# Mutating a minibinder on the strands of a DUF3224 protein

The surface covered by this binder belonged to a bacterial DUF3224 domain-containing protein. It consisted mostly of β-strands, together with both ends of the target chain, and mixed hydrophobic side chains with glycines, threonines, glutamines and a few charged groups.

Target sequence: MAGKQIGEFSLKFTTLISSPGPAGDVHRQVIWEGTSTGFGTVFTTTTYSGGSKSGTFSETGTAFLDNGGFLHAIGQGTYESTGTHRWHTTGFLQLSDGRRICHEGDIDLAERSWKGKVFEMS

Starting minibinder, 87 residues: MKTKTLRLRITGVSVNEEYGITVLAAKDEDGDAYALAFMRNPKTGKIDAFIIPTSPSLWKERKLRRVVKVVVDPDDPDIITVEKEVD

In silico complex, binder last:
Amino acid sequence: MAGKQIGEFSLKFTTLISSPGPAGDVHRQVIWEGTSTGFGTVFTTTTYSGGSKSGTFSETGTAFLDNGGFLHAIGQGTYESTGTHRWHTTGFLQLSDGRRICHEGDIDLAERSWKGKVFEMS
Amino acid sequence: MKTKTLRLRITGVSVNEEYGITVLAAKDEDGDAYALAFMRNPKTGKIDAFIIPTSPSLWKERKLRRVVKVVVDPDDPDIITVEKEVD
């Protein structure tokens, strides 16, 4: 791994917004909330492009740290189906403190969950 | 330094120009999926490149690897050859 695992994340699906995308596709925007090791309480918004089998996403989030500060995250990623309404995700984030993060996880629509591992990229 | 070369077809692109992040979804000849990320290193200003397998068939080989070279096929802009570091 070109990065060290620094923790895990566990997010809950709260809201989905569907909107018209360019060239007649539909963008899906999801608001997630939960926790991530070393980042406290996390709220992140993902926007997905692609179909039910695979696609890409963008991500914008805020981590409210246990010490009272916060960090912002901006990123891009991919998803691949692992079953009916289940996807494996891979994301890459630039944090406002200068760190770069790779995360990989799984979305399960039935559980309304997105859970996985976080790696600091060096 | 050991490297391995992959030949991939790009299947998706996600870009944030302001923050210097580009992620490509891509597949090899067997249909196995990868994510290829180009990310600005904020400390050096240089663009670093990384690749990780993303399809379930490759889960036991799922490691994030540095990319040392990417070449676009001169005849097909959707085809890239990626040279990645390996153990």
């Amino acid at each position: 791994m070109a990065g060290k695992q620094i923790g895990e994340f566990s997010l809950k699906f709260t809201t989905l917004i569907s909107s018209p995308g360019p060239a007649g596709d539909v963008h899906r925007q999801v608001i997630w909330e939960g926790t991530s090791t070393g980042f406290g309480t996390v709220f992140t918004t993902t926007t997905y492009s692609g179909g039910s089998k695979s696609g890409t996403f963008s991500e914008t989030g805020t981590a409210f740290l246990d010490n009272g500060g916060f960090l912002h995250a901006i990123g891009q990623g991919t998803y691949e189906s692992t079953g009916t309404h289940r996807w494996h995700t891979t994301g890459f984030l630039q944090l406002s403190d200068g760190r770069r993060i790779c995360h990989e996880g799984d979305i399960d629509l039935a559980e309304r969950s997105w859970k996985g591992k976080v790696f600091e990229m060096s | 330094m050991k490297t391995k070369t992959l030949r991939l077809r790009i299947t998706g692109v996600s870009v944030n120009e302001e923050y210097g992040i580009t992620v490509l979804a891509a597949k090899d000849e067997d249909g196995d999926a990868y994510a290829l990320a180009f990310m600005r290193n904020p400390k050096t200003g240089k663009i670093d490149a990384f690749i990780i397998p993303t399809s379930p068939s490759l889960w036991k080989e799922r490691k994030l690897r540095r990319v040392v070279k990417v070449v676009v096929d001169p005849d097909d802009p959707d085809i890239i050859t990626v040279e990645k570091e390996v153990d």

Every judgment of binding below rests on a prediction of the interface, so structures and outcomes alike were computed rather than measured.

In the starting model, binder V23, A37, M39 and L64 gathered around target F92. Binder S14 formed hydrogen bonds with target F57 and Q76, while binder D48 and R62 made salt bridges to target R100 and E104, respectively. Each variant was made from the best design so far, called the template, and compared with it. All mutations were in the binder.

## F50Y

The calculation rated F50Y about level with the starting design. On the binder's fourth strand, F50 had rested against target A2, R100 and M121. Tyrosine, which adds a hydroxyl to the ring, stayed against A2 and M121 and formed hydrogen bonds to R100 and the backbone of target S122. The backbone of binder M39 meanwhile lost its hydrogen bond to R100. The template stayed as it was.

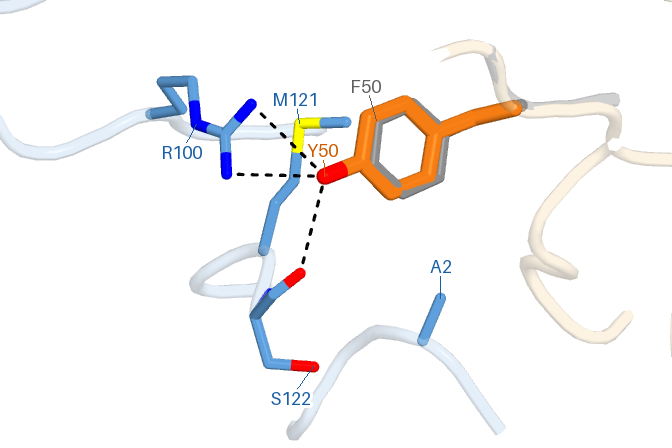
F50Y with the old side chain in gray, the new one in orange, and target A2, R100, M121 and S122 in blue. Throughout, dashed lines are the polar contacts of just the one model drawn; the text follows the consensus of the predictions, so the two can differ.

## V15K

V15K was favored by the calculation and became the template. Valine and lysine alike only grazed target Q76 from this position in the first strand. Elsewhere, binder M39 lost its backbone hydrogen bond to target R100, and binder L64 its contact with target C102. These contacts did not explain the gain.

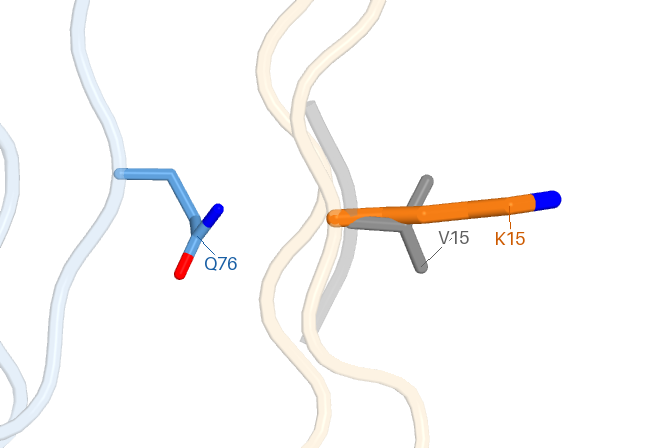
V15K beside target Q76.

## L64S

The calculation disfavored L64S. From a binder loop, L64 had lain against target A2, F92 and M121, with a backbone-to-backbone hydrogen bond to A2. Serine still touched A2 but lost the rest. A small polar side chain probably could not cover this hydrophobic patch or hold the loop in place, and leucine was retained.

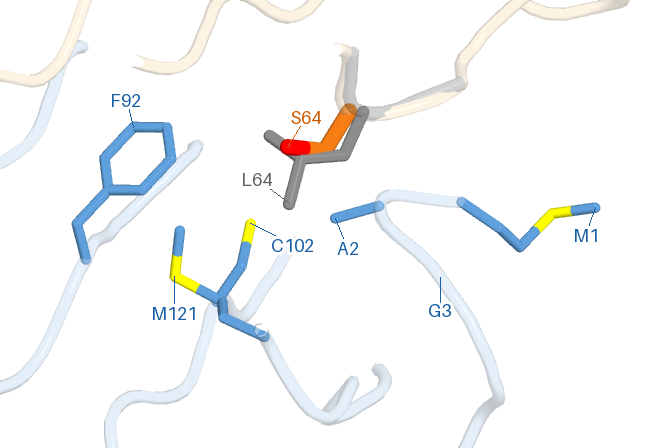
L64S among target A2, F92, C102 and M121.

## K15H

Replacing the new lysine through K15H was disfavored, so K15 stayed. Histidine had the same marginal contact with target Q76, and binder S14 gained a contact with that glutamine. Histidine is mostly uncharged at neutral pH, so charge may have mattered, but no direct interaction accounted for the difference.

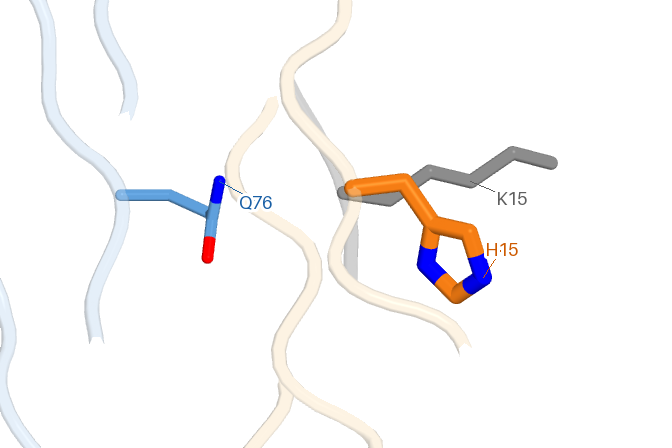
K15H next to target Q76.

## R62K

R62K made little difference and was not carried forward. In a binder loop, R62 had leaned on target H88, hydrogen-bonded to it and formed a salt bridge with target E104. Lysine preserved both the hydrogen bond and the salt bridge, suggesting that either long, positively charged side chain could serve.

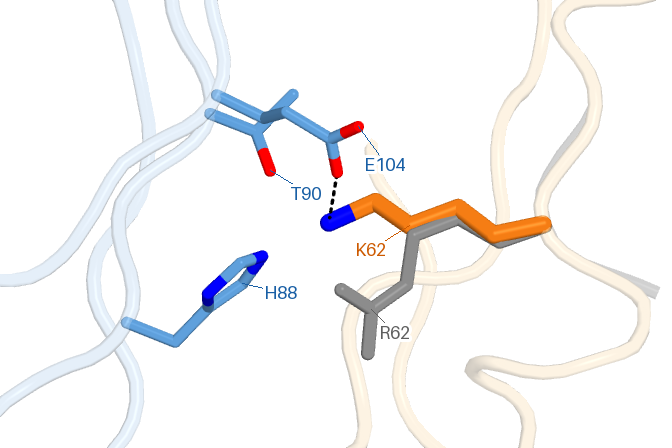
R62K with target H88, T90 and E104.

## S14N

The S14N variant was disfavored by the calculation and set aside. Asparagine kept this first-strand serine's contact with target T56 and its hydrogen bonds to target Q76 and the F57 backbone, and it also pressed against Q76. However, binder V23 lost contact with target F92, and binder T54 with target T90. The larger side chain may have shifted how the binder sat.

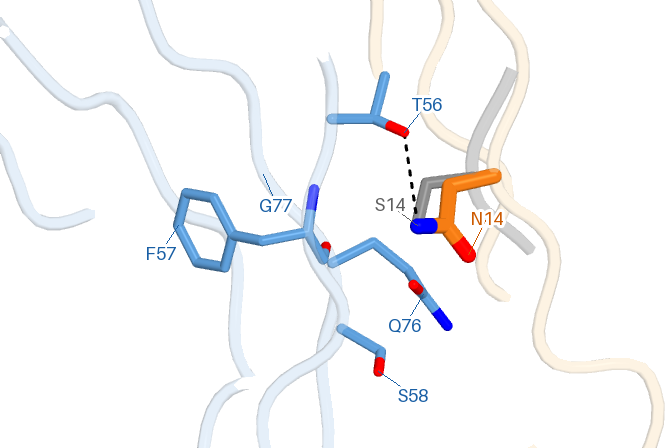
S14N near target T56, F57 and Q76.

## V23M

V23M was strongly disfavored, and valine remained. From the second strand, V23 had fitted against target Q76, G77 and F92. Methionine reached these and also target T56 and T78, while binder A33 lost contact with target E80. The longer side chain probably overfilled a close-fitting site, despite touching more of the target.

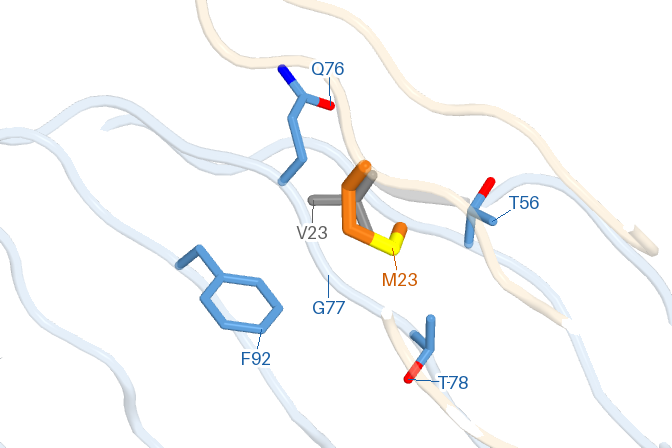
V23M facing target T56, Q76, G77, T78 and F92.

## Y19T/N41D/F50D/L64M

The combination Y19T/N41D/F50D/L64M was disfavored, and none of it was kept. In a loop, binder T19 still met target I74, and on the third strand D41 added a salt bridge to target R100. Binder D50 lost the ring's contact with R100 and only brushed target M121. Binder M64 lost both target F92 and the backbone hydrogen bond to target A2. The losses at positions 50 and 64 were plausible causes, but this variant could not separate the mutations.

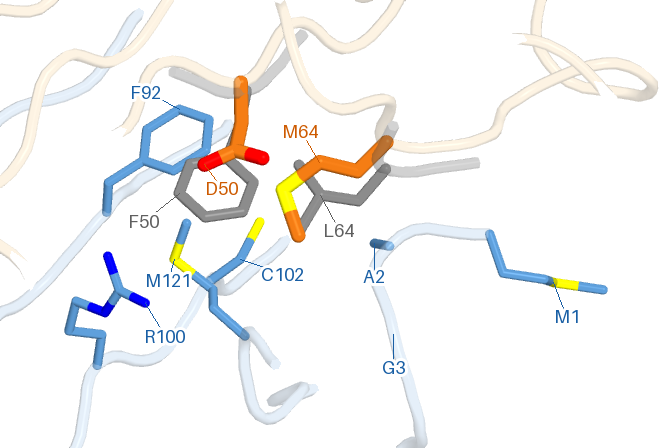
L64M and F50D with target A2, F92, R100, C102 and M121.

## T54E

The calculation was indifferent to T54E, which left the template unchanged. The loop threonine had touched target T90, whereas glutamate hydrogen-bonded to T90 and lay against target H88. A hydrogen bond at an interface replaces bonds to water, which may be why this one brought no clear benefit.

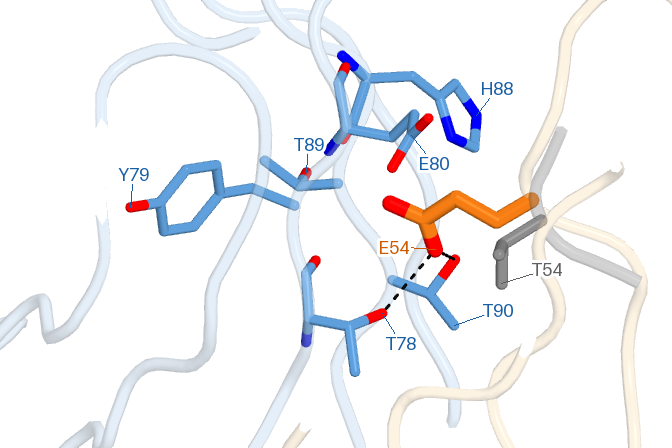
T54E near target T78, E80, H88 and T90.

## M39S

Shortening the third-strand methionine with M39S was disfavored. M39 had spread across target F92, L93, Q94, R100 and M121. Serine offered only a hydrogen bond to R100, and neighboring binder R40 lost its backbone hydrogen bond to Q94. The polar contact apparently could not replace such broad packing, and methionine stayed.

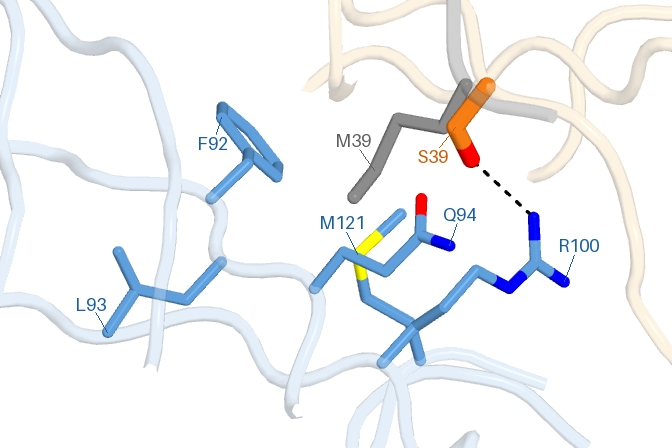
M39S amid target F92, L93, Q94, R100 and M121.

## F50Y with K15 present

On the template carrying K15, F50Y was favored by the calculation and was adopted. Here phenylalanine had touched only target R100 and M121. Tyrosine kept M121, reached target A2, and hydrogen-bonded to R100 and the target S122 backbone, while binder L64 regained target C102. The starting design already had those A2 and C102 contacts, so the same mutation may have had more to offer in this background.

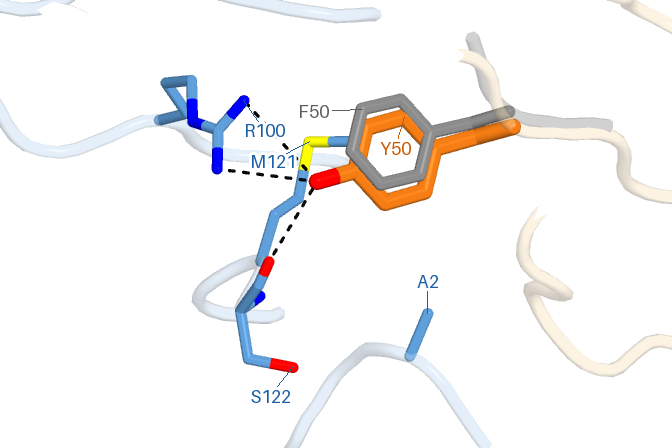
F50Y alongside target A2, R100, M121 and S122.

## E17P/D32N/A33S/W59E

The calculation favored E17P/D32N/A33S/W59E, and the whole set entered the template. On the third strand, A33 had simply touched target E80, whereas serine formed a hydrogen bond to it, a natural pairing of hydroxyl and carboxylate. Binder position 32 and loop positions 17 and 59 made no lasting target contact before or after. Binder N16 also gained contact with target Q76. The new hydrogen bond may have helped, but no mutation was tested alone.

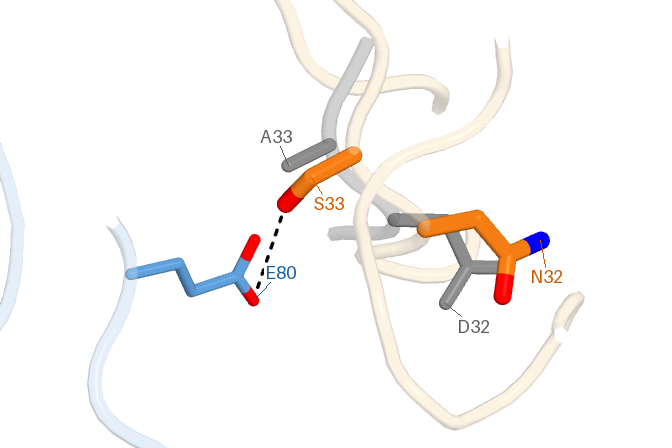
A33S and D32N with target E80.

## N41D

By itself, N41D was neither favored nor disfavored, and asparagine was kept. Aspartate preserved the contact with target R100 and added a salt bridge, and the backbone of binder M39 regained its hydrogen bond to R100. Binder D48 already paired with that arginine, so another negative charge may have been redundant.

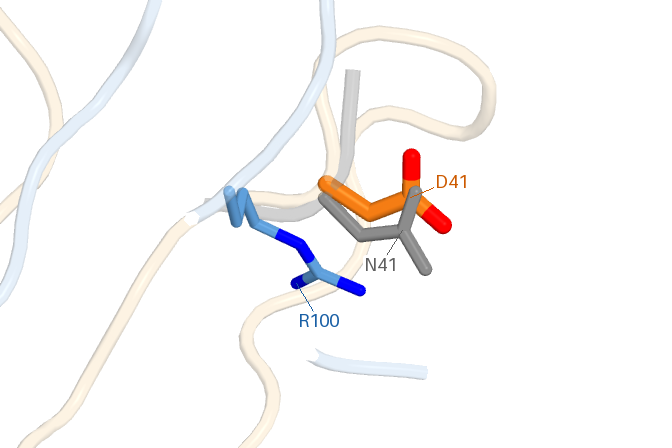
N41D beside target R100.

## L24E

L24E came out about even with the template and was not adopted. This second-strand leucine had no persistent target contact, and glutamate only skimmed target T78. The position seemed to contribute little to the interface.

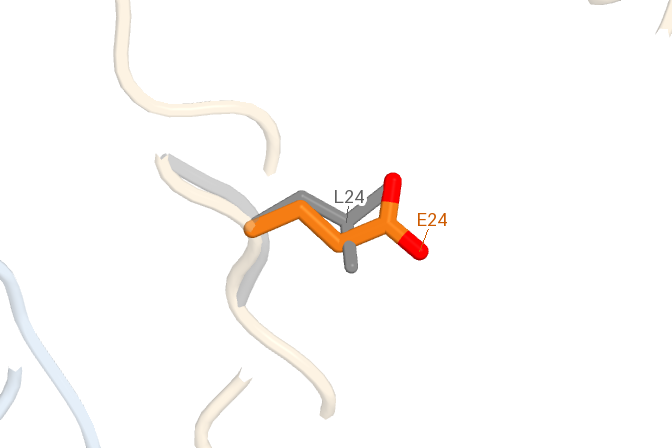
L24E, with no target residue near enough to be drawn.

## A25G

The calculation showed no real preference over A25G, so alanine remained. Both residues sat at the edge of contact with target T78, and removing the methyl group from this second-strand position probably cost little packing.

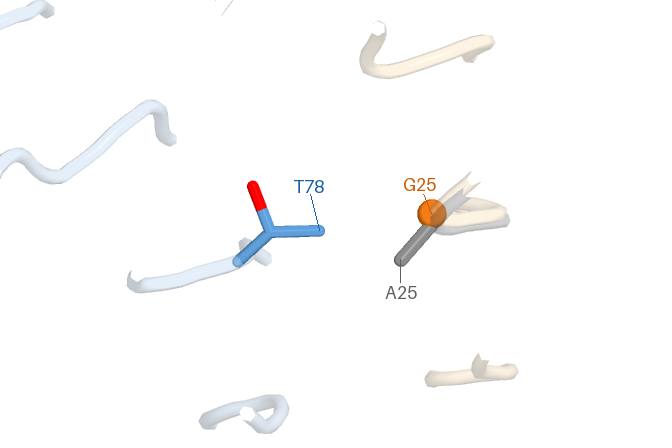
A25G next to target T78.

## Y50F

Reverting the tyrosine through Y50F left the prediction about the same, and Y50 stayed in the template. Phenylalanine gave up the hydrogen bonds to target R100 and S122 but nestled against target A2, R100 and M121. Binder M39 regained its backbone hydrogen bond to R100, and binder D48 gained packing against that arginine. The hydroxyl's value thus appeared to depend on the surrounding sequence.

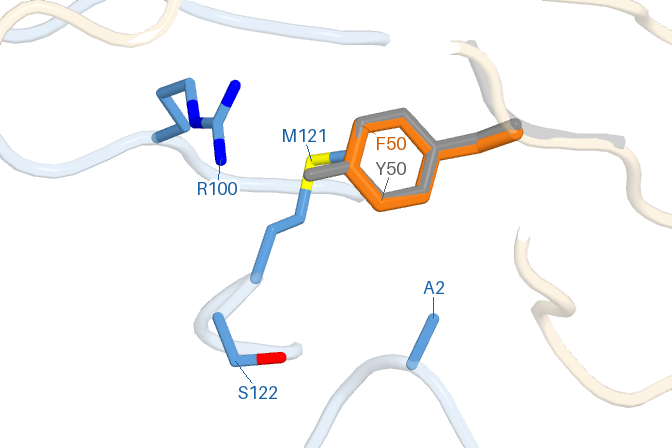
Y50F among target A2, R100, M121 and S122.

## A37Y

A37Y was heavily disfavored by the calculation and was discarded. The third-strand alanine had sat against target F92. Tyrosine added contacts with target G77 and G91 and hydrogen bonds to target T90 and G91. Yet binder S14 lost its hydrogen bond to the target F57 backbone, and binder I21 and V23 lost target G75 and G77, respectively. The bulky ring probably wedged the two surfaces apart.

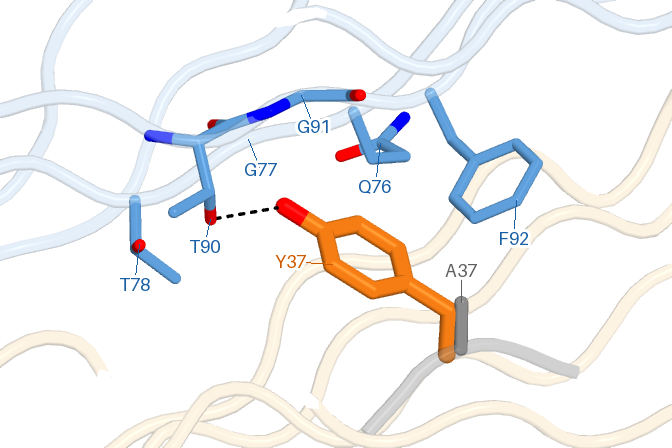
A37Y facing target G77, T90, G91 and F92.

## V15K/E17P/D32N/A33S/F50Y/W59E

The best design overall combined V15K, F50Y and E17P/D32N/A33S/W59E. It was strongly favored over the starting design, and its interface was predicted with confidence.

Final sequence: MKTKTLRLRITGVSKNPEYGITVLAAKDEDGNSYALAFMRNPKTGKIDAYIIPTSPSLEKERKLRRVVKVVVDPDDPDIITVEKEVD

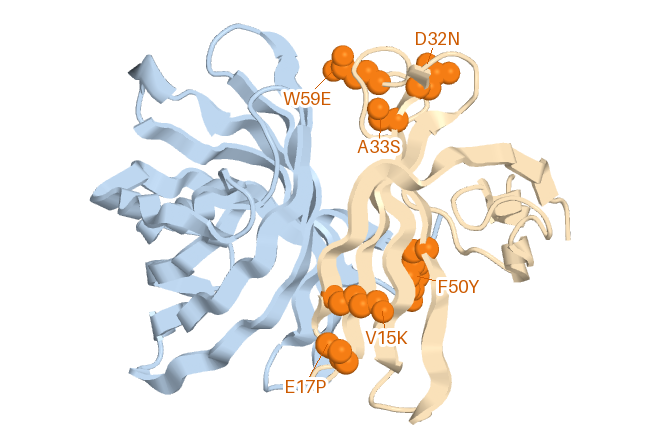
The whole final complex, with the target in pale blue, the binder in pale orange and side chains that differ from the start as orange spheres.

## What this target wants from a binder

The predictions favored a closely fitted hydrophobic cluster around target F92. This meant compact side chains at binder positions 23 and 37, valine and alanine, and larger nonpolar ones at 39 and 64, methionine and leucine, which also reached target M121. At binder position 50, an aromatic ring suited the site beside target R100 and M121, with tyrosine matching or bettering phenylalanine according to the background.

Around this cluster, the preferred design placed a small hydrogen-bonding residue, S14, against target F57 and Q76. It paired binder D48 with target R100, although that aspartate was never varied, and offered target E104 a positive charge at binder position 62, where arginine and lysine did about equally well. Lysine was preferred at binder position 15 for reasons the contacts did not reveal, and the hydrogen bond from binder S33 to target E80 was favored only as part of a set.

The predictions argued most strongly against added bulk at binder positions 23 and 37, and also against asparagine at 14 and serine at 39 or 64. Extra contacts and hydrogen bonds did not reliably improve predicted binding, least of all when they disturbed the existing fit.